User: How can a small helical binder cover a site's greasy patches while satisfying the charged side chains between them? The target is YceD, the large ribosomal RNA subunit accumulation protein of Moraxella lincolnii.

Target sequence: MINQASEKTLPKRLDLNKWQDTGFFWQGNLPLSSFSRLANLCDDGDATDVVCQLSCTLKKSGQILWLSFSANANLPMQCQRCLEPVDVILDKSHRLALLTDNTQLSAVPEQDHVLLADLPDYDEKEQMLPLAMLLEDELLLDLPLSPKHEDCKVRLQQVGELPKVKMDNPFAVLATLKN

Starting binder, 66 residues: MFPAAFPFLLPIAKAILDAAARYLRRMRRRGNGKPSRRVKRYEEKAREFLEKMKELMREERAERRR

Structure prediction before any mutation:
Amino acid sequence: MINQASEKTLPKRLDLNKWQDTGFFWQGNLPLSSFSRLANLCDDGDATDVVCQLSCTLKKSGQILWLSFSANANLPMQCQRCLEPVDVILDKSHRLALLTDNTQLSAVPEQDHVLLADLPDYDEKEQMLPLAMLLEDELLLDLPLSPKHEDCKVRLQQVGELPKVKMDNPFAVLATLKN
Amino acid sequence: MFPAAFPFLLPIAKAILDAAARYLRRMRRRGNGKPSRRVKRYEEKAREFLEKMKELMREERAERRR
């Protein structure tokens, strides 16, 4: 059995004109630095050695183009209780329908999907899928908002006032970040 | 300033919300359409953030009364 993906880098963009009908498969190890937004959330001293094991498949099933992936990584982060290092385990598998237009929405009512036109950084003219950015988005969605040791008992210390954000409305939180 | 745990909560929350904003901006440019399930996933994550903030505020008030 041969790990064919260990010698290749993940393409950052994927030409859908080339691959949507034939299928695309990639498997391998990536340094965490390949995902800059994710790496920026990790402890700088330990992040340089972190490897993300990843596989992804682009394949049409029926009329729907599916992106499937799995990822495993141990992310060196800081415990929110004691401020000492803690490993955050990512062990994710996910399947995302990539839709070309609104008429396909009824075909995937219970499944995760995105219209390609709504996908950030999608090059609609050249039909270039921003594969690496899309995968990183999925990994970010799985991060715990408050990393901590499972049995940590250190008490939090007060450091200031909370941000002035409406607590009941998640869209209000998004609006404050647009500035 | 924030509670001691809040500094690390903010960077992760900001990364999530920045990603959500990119999707929402793209959807507004396209015009009216049914929101994708990805927007709902980001809404759910933002609600988790709000609940965590409420939890930290309750813990802070309890600490001050003791």
């Amino acid at each position: 059995m041969i790990n064919q993906a260990s010698e290749k880098t993940l393409p950052k963009r994927l030409d859908l004109n080339k691959w949507q009908d034939t299928g695309f498969f990639w498997q391998g190890n990536l340094p965490l630095s390949s995902f800059s937004r994710l790496a920026n959330l990790c402890d700088d001293g330990d992040a340089t050695d972190v490897v993300c094991q990843l596989s992804c498949t682009l394949k049409k099933s029926g009329q729907i183009l599916w992106l499937s992936f799995s990822a495993n990584a141990n992310l060196p982060m800081q415990c929110q209780r004691c401020l000492e290092p803690v490993d955050v385990i990512l062990d994710k598998s996910h399947r995302l329908a990539l839709l070309t237009d609104n008429t396909q929405l009824s075909a995937v009512p219970e499944q995760d999907h995105v219209l390609l036109a709504d996908l950030p950084d999608y090059d609609e003219k050249e039909q270039m899928l921003p594969l690496a950015m899309l995968l990183e988005d999925e990994l970010l969605l799985d991060l715990p908002l408050s990393p901590k040791h499972e049995d940590c008992k250190v008490r939090l210390q007060q450091v200031g006032e909370l941000p002035k954000v409406k607590m009941d409305n998640p869209f209000a939180v998004l609006a404050t970040l647009k500035n | 300033m924030f509670p001691a745990a809040f500094p690390f909560l903010l960077p992760i929350a900001k990364a999530i919300l920045d990603a959500a904003a990119r999707y929402l901006r793209r959807m507004r440019r396209r015009g009216n359409g049914k929101p994708s399930r990805r927007v709902k996933r980001y809404e759910e994550k933002a609600r988790e953030f709000l609940e965590k903030m409420k939890e930290l505020m309750r813990e802070e008030r309890a600490e001050r009364r003791r």

Model: Buried nonpolar surface generally helps, while buried charges need partners. All structures and binding effects here are computed, and none has been tested experimentally. Each mutant is compared with the parent, the best design so far. Edited residues are the binder's, and the residues they contact are the target's.

User: Loop residue P3 grazes Q158 and G160. Is P3Y predicted to bind better or worse?

Model: Neither, it's about the same, so the parent stays. Tyrosine finds no lasting partner, which probably leaves its ring little to contribute.

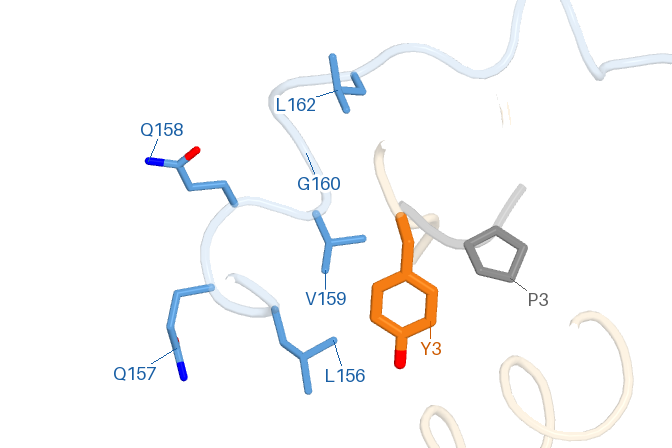
P3Y near target Q158 and G160, with the old side chain gray, the new one orange and target residues blue. Only one of the repeated predictions is pictured each time, with dashes for its possible hydrogen bonds; the text goes by what most predictions agree on, which may be fewer bonds.

User: R26, in helix 1, hydrogen-bonds to the backbone of A117 and Y122. R47, in helix 2, brushes P170. Does R26Y/R47P improve predicted affinity?

Model: No, it's far poorer, and the mutant is dropped. Its placement is uncertain, but losing arginine's hydrogen bonds or putting proline inside a helix could each be responsible.

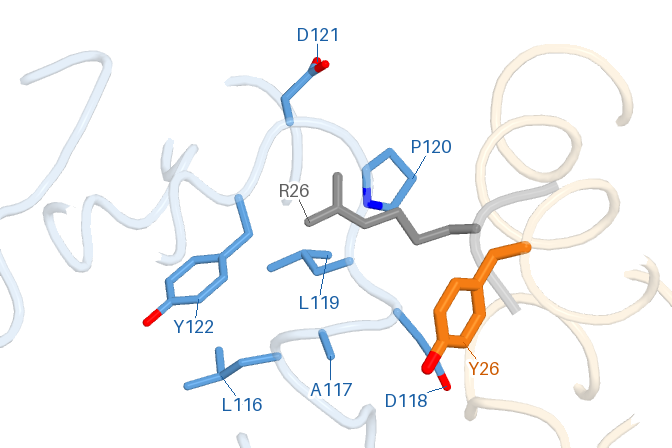
R26Y laid onto the parent's pose, near target A117, D118 and Y122.

User: R22, in helix 1, forms a salt bridge with D137, though close to the target's positive R37. E43, in helix 2, rests against F171. True or false: R22Y/E43S raises modelled affinity.

Model: False; it goes down, and the parent stays. No reliable pose emerges. Losing the salt bridge is a plausible cause, though E43S may contribute.

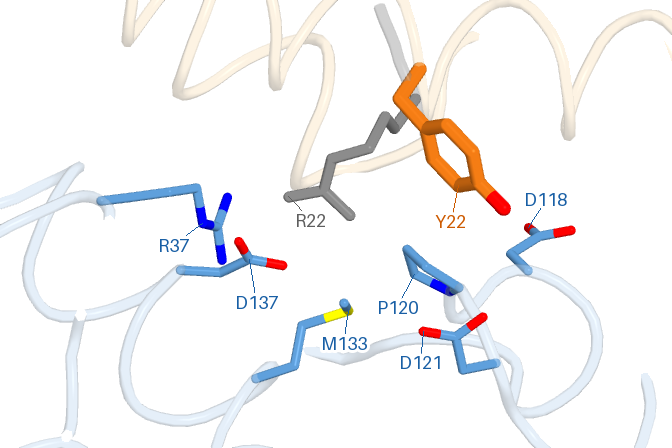
R22Y near target R37, P120 and D137.

User: R30, in helix 1, pairs with D118's charge. Should I expect tighter or weaker binding from R30H?

Model: Predicted binding is about the same, so R30 remains. Histidine hydrogen-bonds to D118 and touches A117, suggesting that a polar partner suffices here.

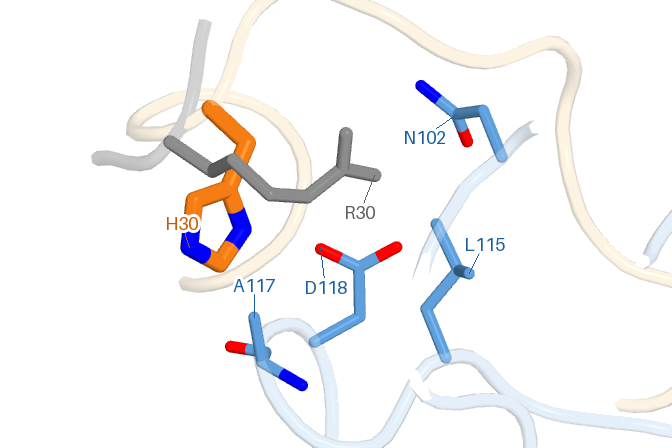
R30H beside target A117 and D118.

User: Loop residue A5 touches L156, and M27, in helix 1, touches D118. Does A5R/M27Q give better computed affinity?

Model: Yes, and it becomes the parent. R5 only skims V159, while Q27 stays against D118, where an amide may suit better than methionine. The binder also shifts, its F8 reaching M77 and its L50 reaching L174, so neither edit earns sole credit.

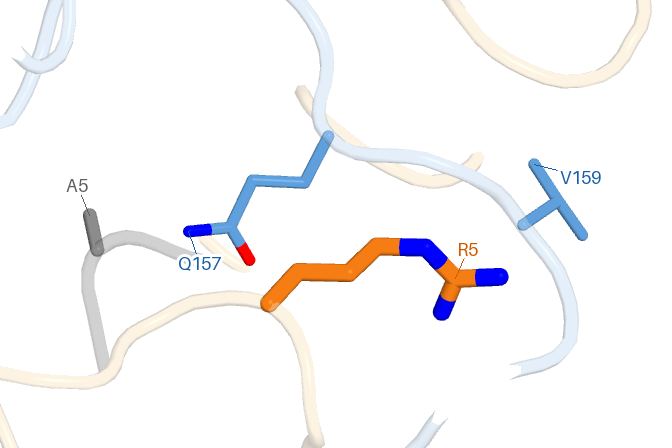
A5R near target Q157 and V159, with the old binder laid onto the new pose.

User: In helix 1, A21 contacts V173, and R26 still binds the backbone of A117 and Y122. True or false: A21I/R26H boosts predicted affinity.

Model: False; it stays level, and neither edit is kept. I21 has no consistent contact. H26 retains the A117 hydrogen bond and lies along D118 to P120, perhaps enough to replace arginine.

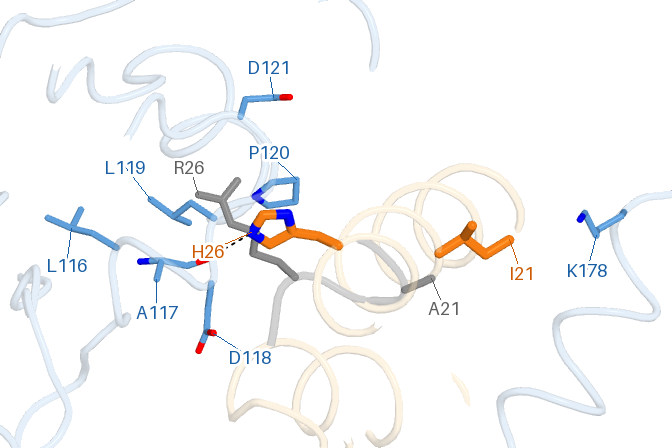
R26H and A21I, with target A117 to D121 and K178.

User: R22 now bridges both D121 and D137, while V39, in helix 2, grazes D118. Is R22V/V39Q modelled to bind better or worse?

Model: Far worse, so it is discarded. The pose is doubtful, but valine cannot form either bridge. Both mutants lacking R22 decline, which implicates that arginine, although each carries a second edit.

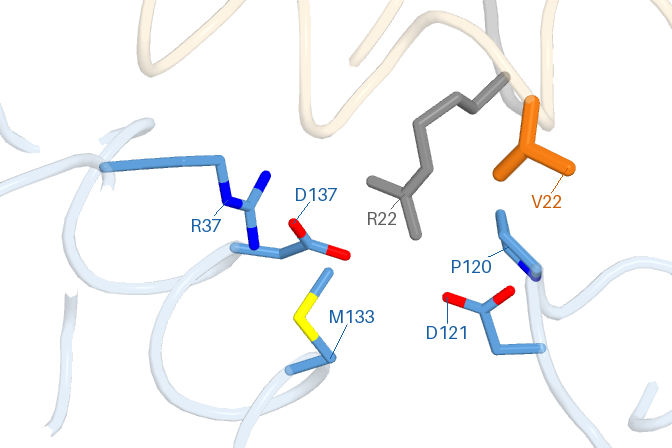
R22V laid onto the parent's pose, near target D121 and D137.

User: L50, in helix 2, nestles against F171 and L174. Does L50G improve expected affinity?

Model: No, predicted affinity is poorer, so leucine stays. Glycine hardly reaches F171, and the binder's R22 loses its D137 bridge. The edit likely uncovers a greasy patch and loosens the helix.

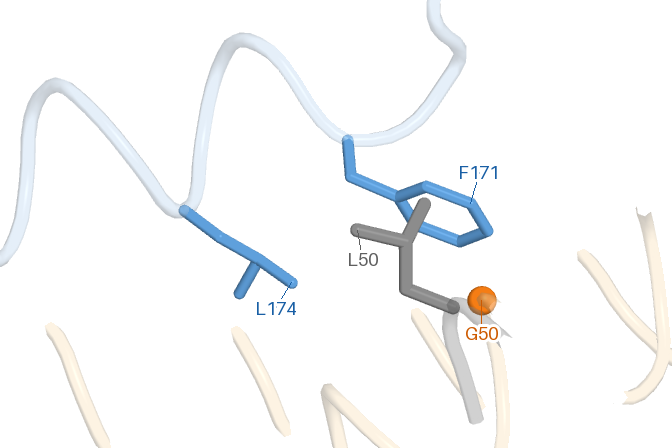
L50G opposite target F171 and L174.

User: In helix 1, I12 sits among L41, M77, L143 and P147, and A19 brushes R37 and D137. True or false: I12E/A19L raises computed affinity.

Model: False; it holds level, and the parent stands. E12 keeps only L41, L19 leans on D137, and the binder moves. The contacts don't explain why a charge is tolerated in so nonpolar a spot.

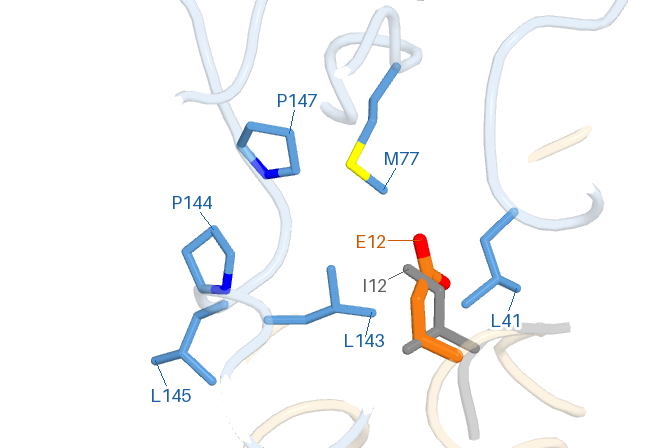
I12E among target L41, M77, L143 and P147.

User: R41, in helix 2, forms salt bridges with D112 and E138 and hydrogen-bonds to H94, with positive K92 nearby. Does R41Q bind better or worse in the model?

Model: Better; predicted binding improves, and this is the new parent. Glutamine hydrogen-bonds to D112 and the binder resettles. Relieving repulsion from K92 may offset the lost bridges.

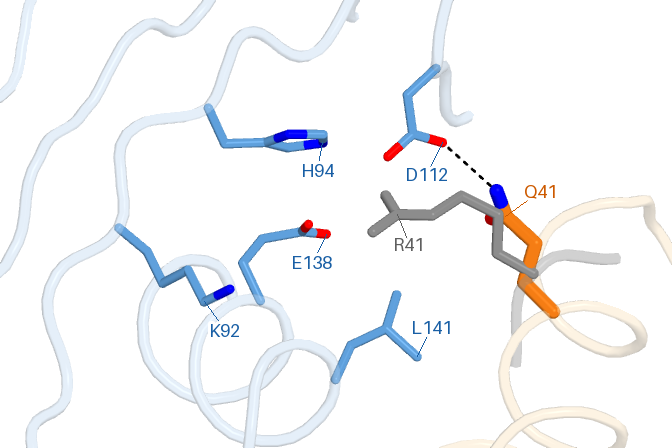
R41Q near target K92, H94, D112 and E138.

User: A19 still skims R37 and D137, and R38, in helix 2, bridges D112 and E138. Does A19V/R38Y give better predicted affinity?

Model: No, about equal, so the pair is set aside. V19 touches D137. Y38 covers V114, L134 and L141 and hydrogen-bonds to E138, but the binder's L17 leaves P170 and F171, possibly cancelling the gain.

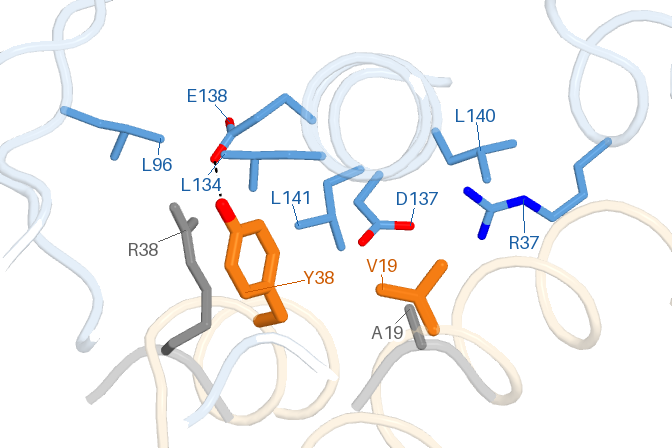
R38Y and A19V near target L134, D137, E138 and L141.

User: F8, in helix 1, contacts L41, C42, M77, Q78 and Q80. K45, in helix 2, hydrogen-bonds to the backbone of L141 and L143. True or false: F8A/K45R boosts modelled affinity.

Model: False; it stays level, and the parent is unchanged. R45 preserves lysine's bonds. A8 gives up the ring's packing but makes a backbone hydrogen bond to Q80, and new contacts between the binder's N-terminus and V159 may compensate.

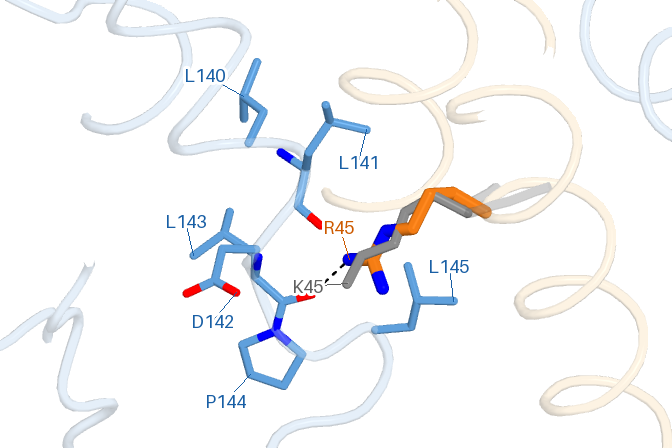
K45R beside target L141, L143 and L145.

User: Loop residue F6 only brushes Q80, and R38 bridges D112 and E138. Is F6R/R38Y expected to bind better or worse?

Model: Better in the predictions, so both edits carry forward. R6 grazes L83. Y38 again covers V114, L134 and L141 and bonds to E138, while the binder's R37 gains a bridge to E138. Tyrosine seems suited to this mixed surface, but it gave no gain alongside A19V, so F6R or the shifted pose may matter.

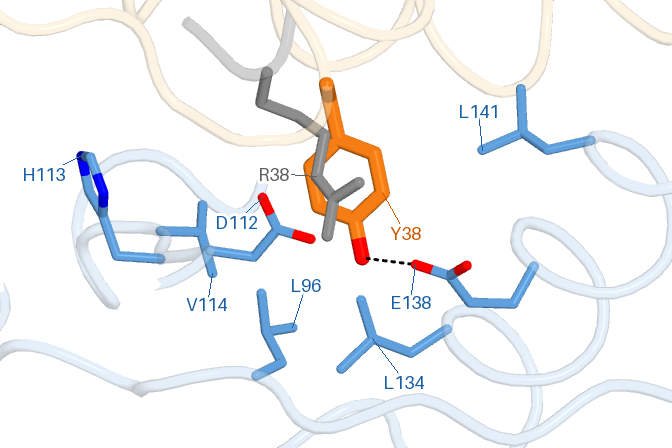
R38Y among target V114, L134, E138 and L141.

User: P11, in helix 1, skims L41, and R64, in helix 2, has no regular partner. Does P11R/R64E improve computed affinity?

Model: Yes, and it takes over as parent. R11 forms a salt bridge with D44 and hydrogen-bonds to N40's backbone, while E64 just brushes L156. Those bonds, and a helix freed of proline, are plausible reasons, though neither edit is tried alone.

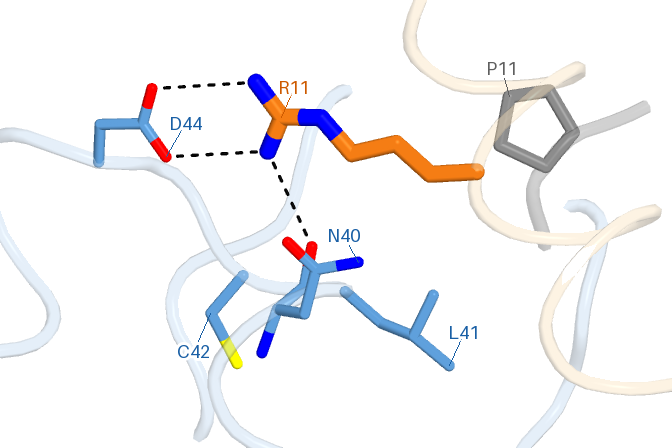
P11R near target N40, L41 and D44.

User: A15, in helix 1, touches L41, and Q41 now rests on L141. True or false: A15V/Q41R raises predicted affinity.

Model: False; it stays level, so the parent remains. V15 adds contact with L140. R41 regains the E138 bridge along with its closeness to K92. The edits may offset each other, or glutamine's advantage may depend on the pose.

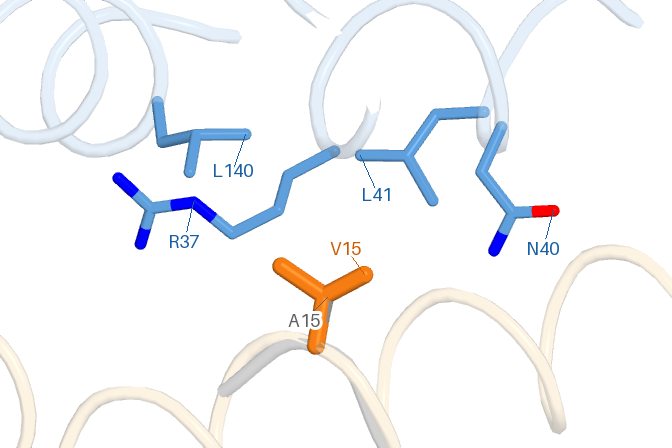
A15V near target L41 and L140.

User: Which design is best overall?

Model: The one carrying A5R/F6R/P11R/M27Q/R38Y/R41Q/R64E. It is predicted to bind far better than the starting binder, with a confidently modelled interface.

Final binder: MFPARRPFLLRIAKAILDAAARYLRRQRRRGNGKPSRYVKQYEEKAREFLEKMKELMREERAEERR

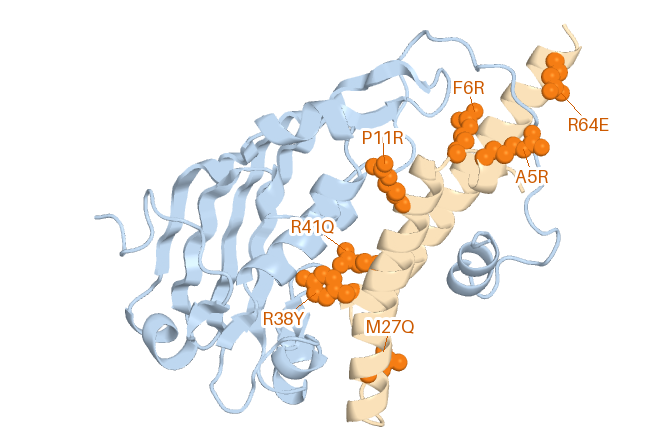
The final complex, with the target pale blue, the binder pale orange and side chains differing from the start as orange spheres.

User: What does this target want from a binder?

Model: The predictions favor nonpolar packing edged with well-placed charges. Binder L50, with L17 and F49, covers the target helix around F171 and L174. Binder R22 pairs with D121 and D137, and R11 with D44. Binder positions 26 and 45 suit hydrogen-bond donors that reach the target's backbone, and position 30 suits a polar partner for D118. The best design also has tyrosine at 38, spanning leucines and E138, and neutral glutamine at 41, though both benefits may depend on context.

The predictions argue against stripping the side chain from position 50. Less certainly, because those edits come in pairs, they disfavor tyrosine or valine at 22, and tyrosine at 26 combined with proline in helix 2.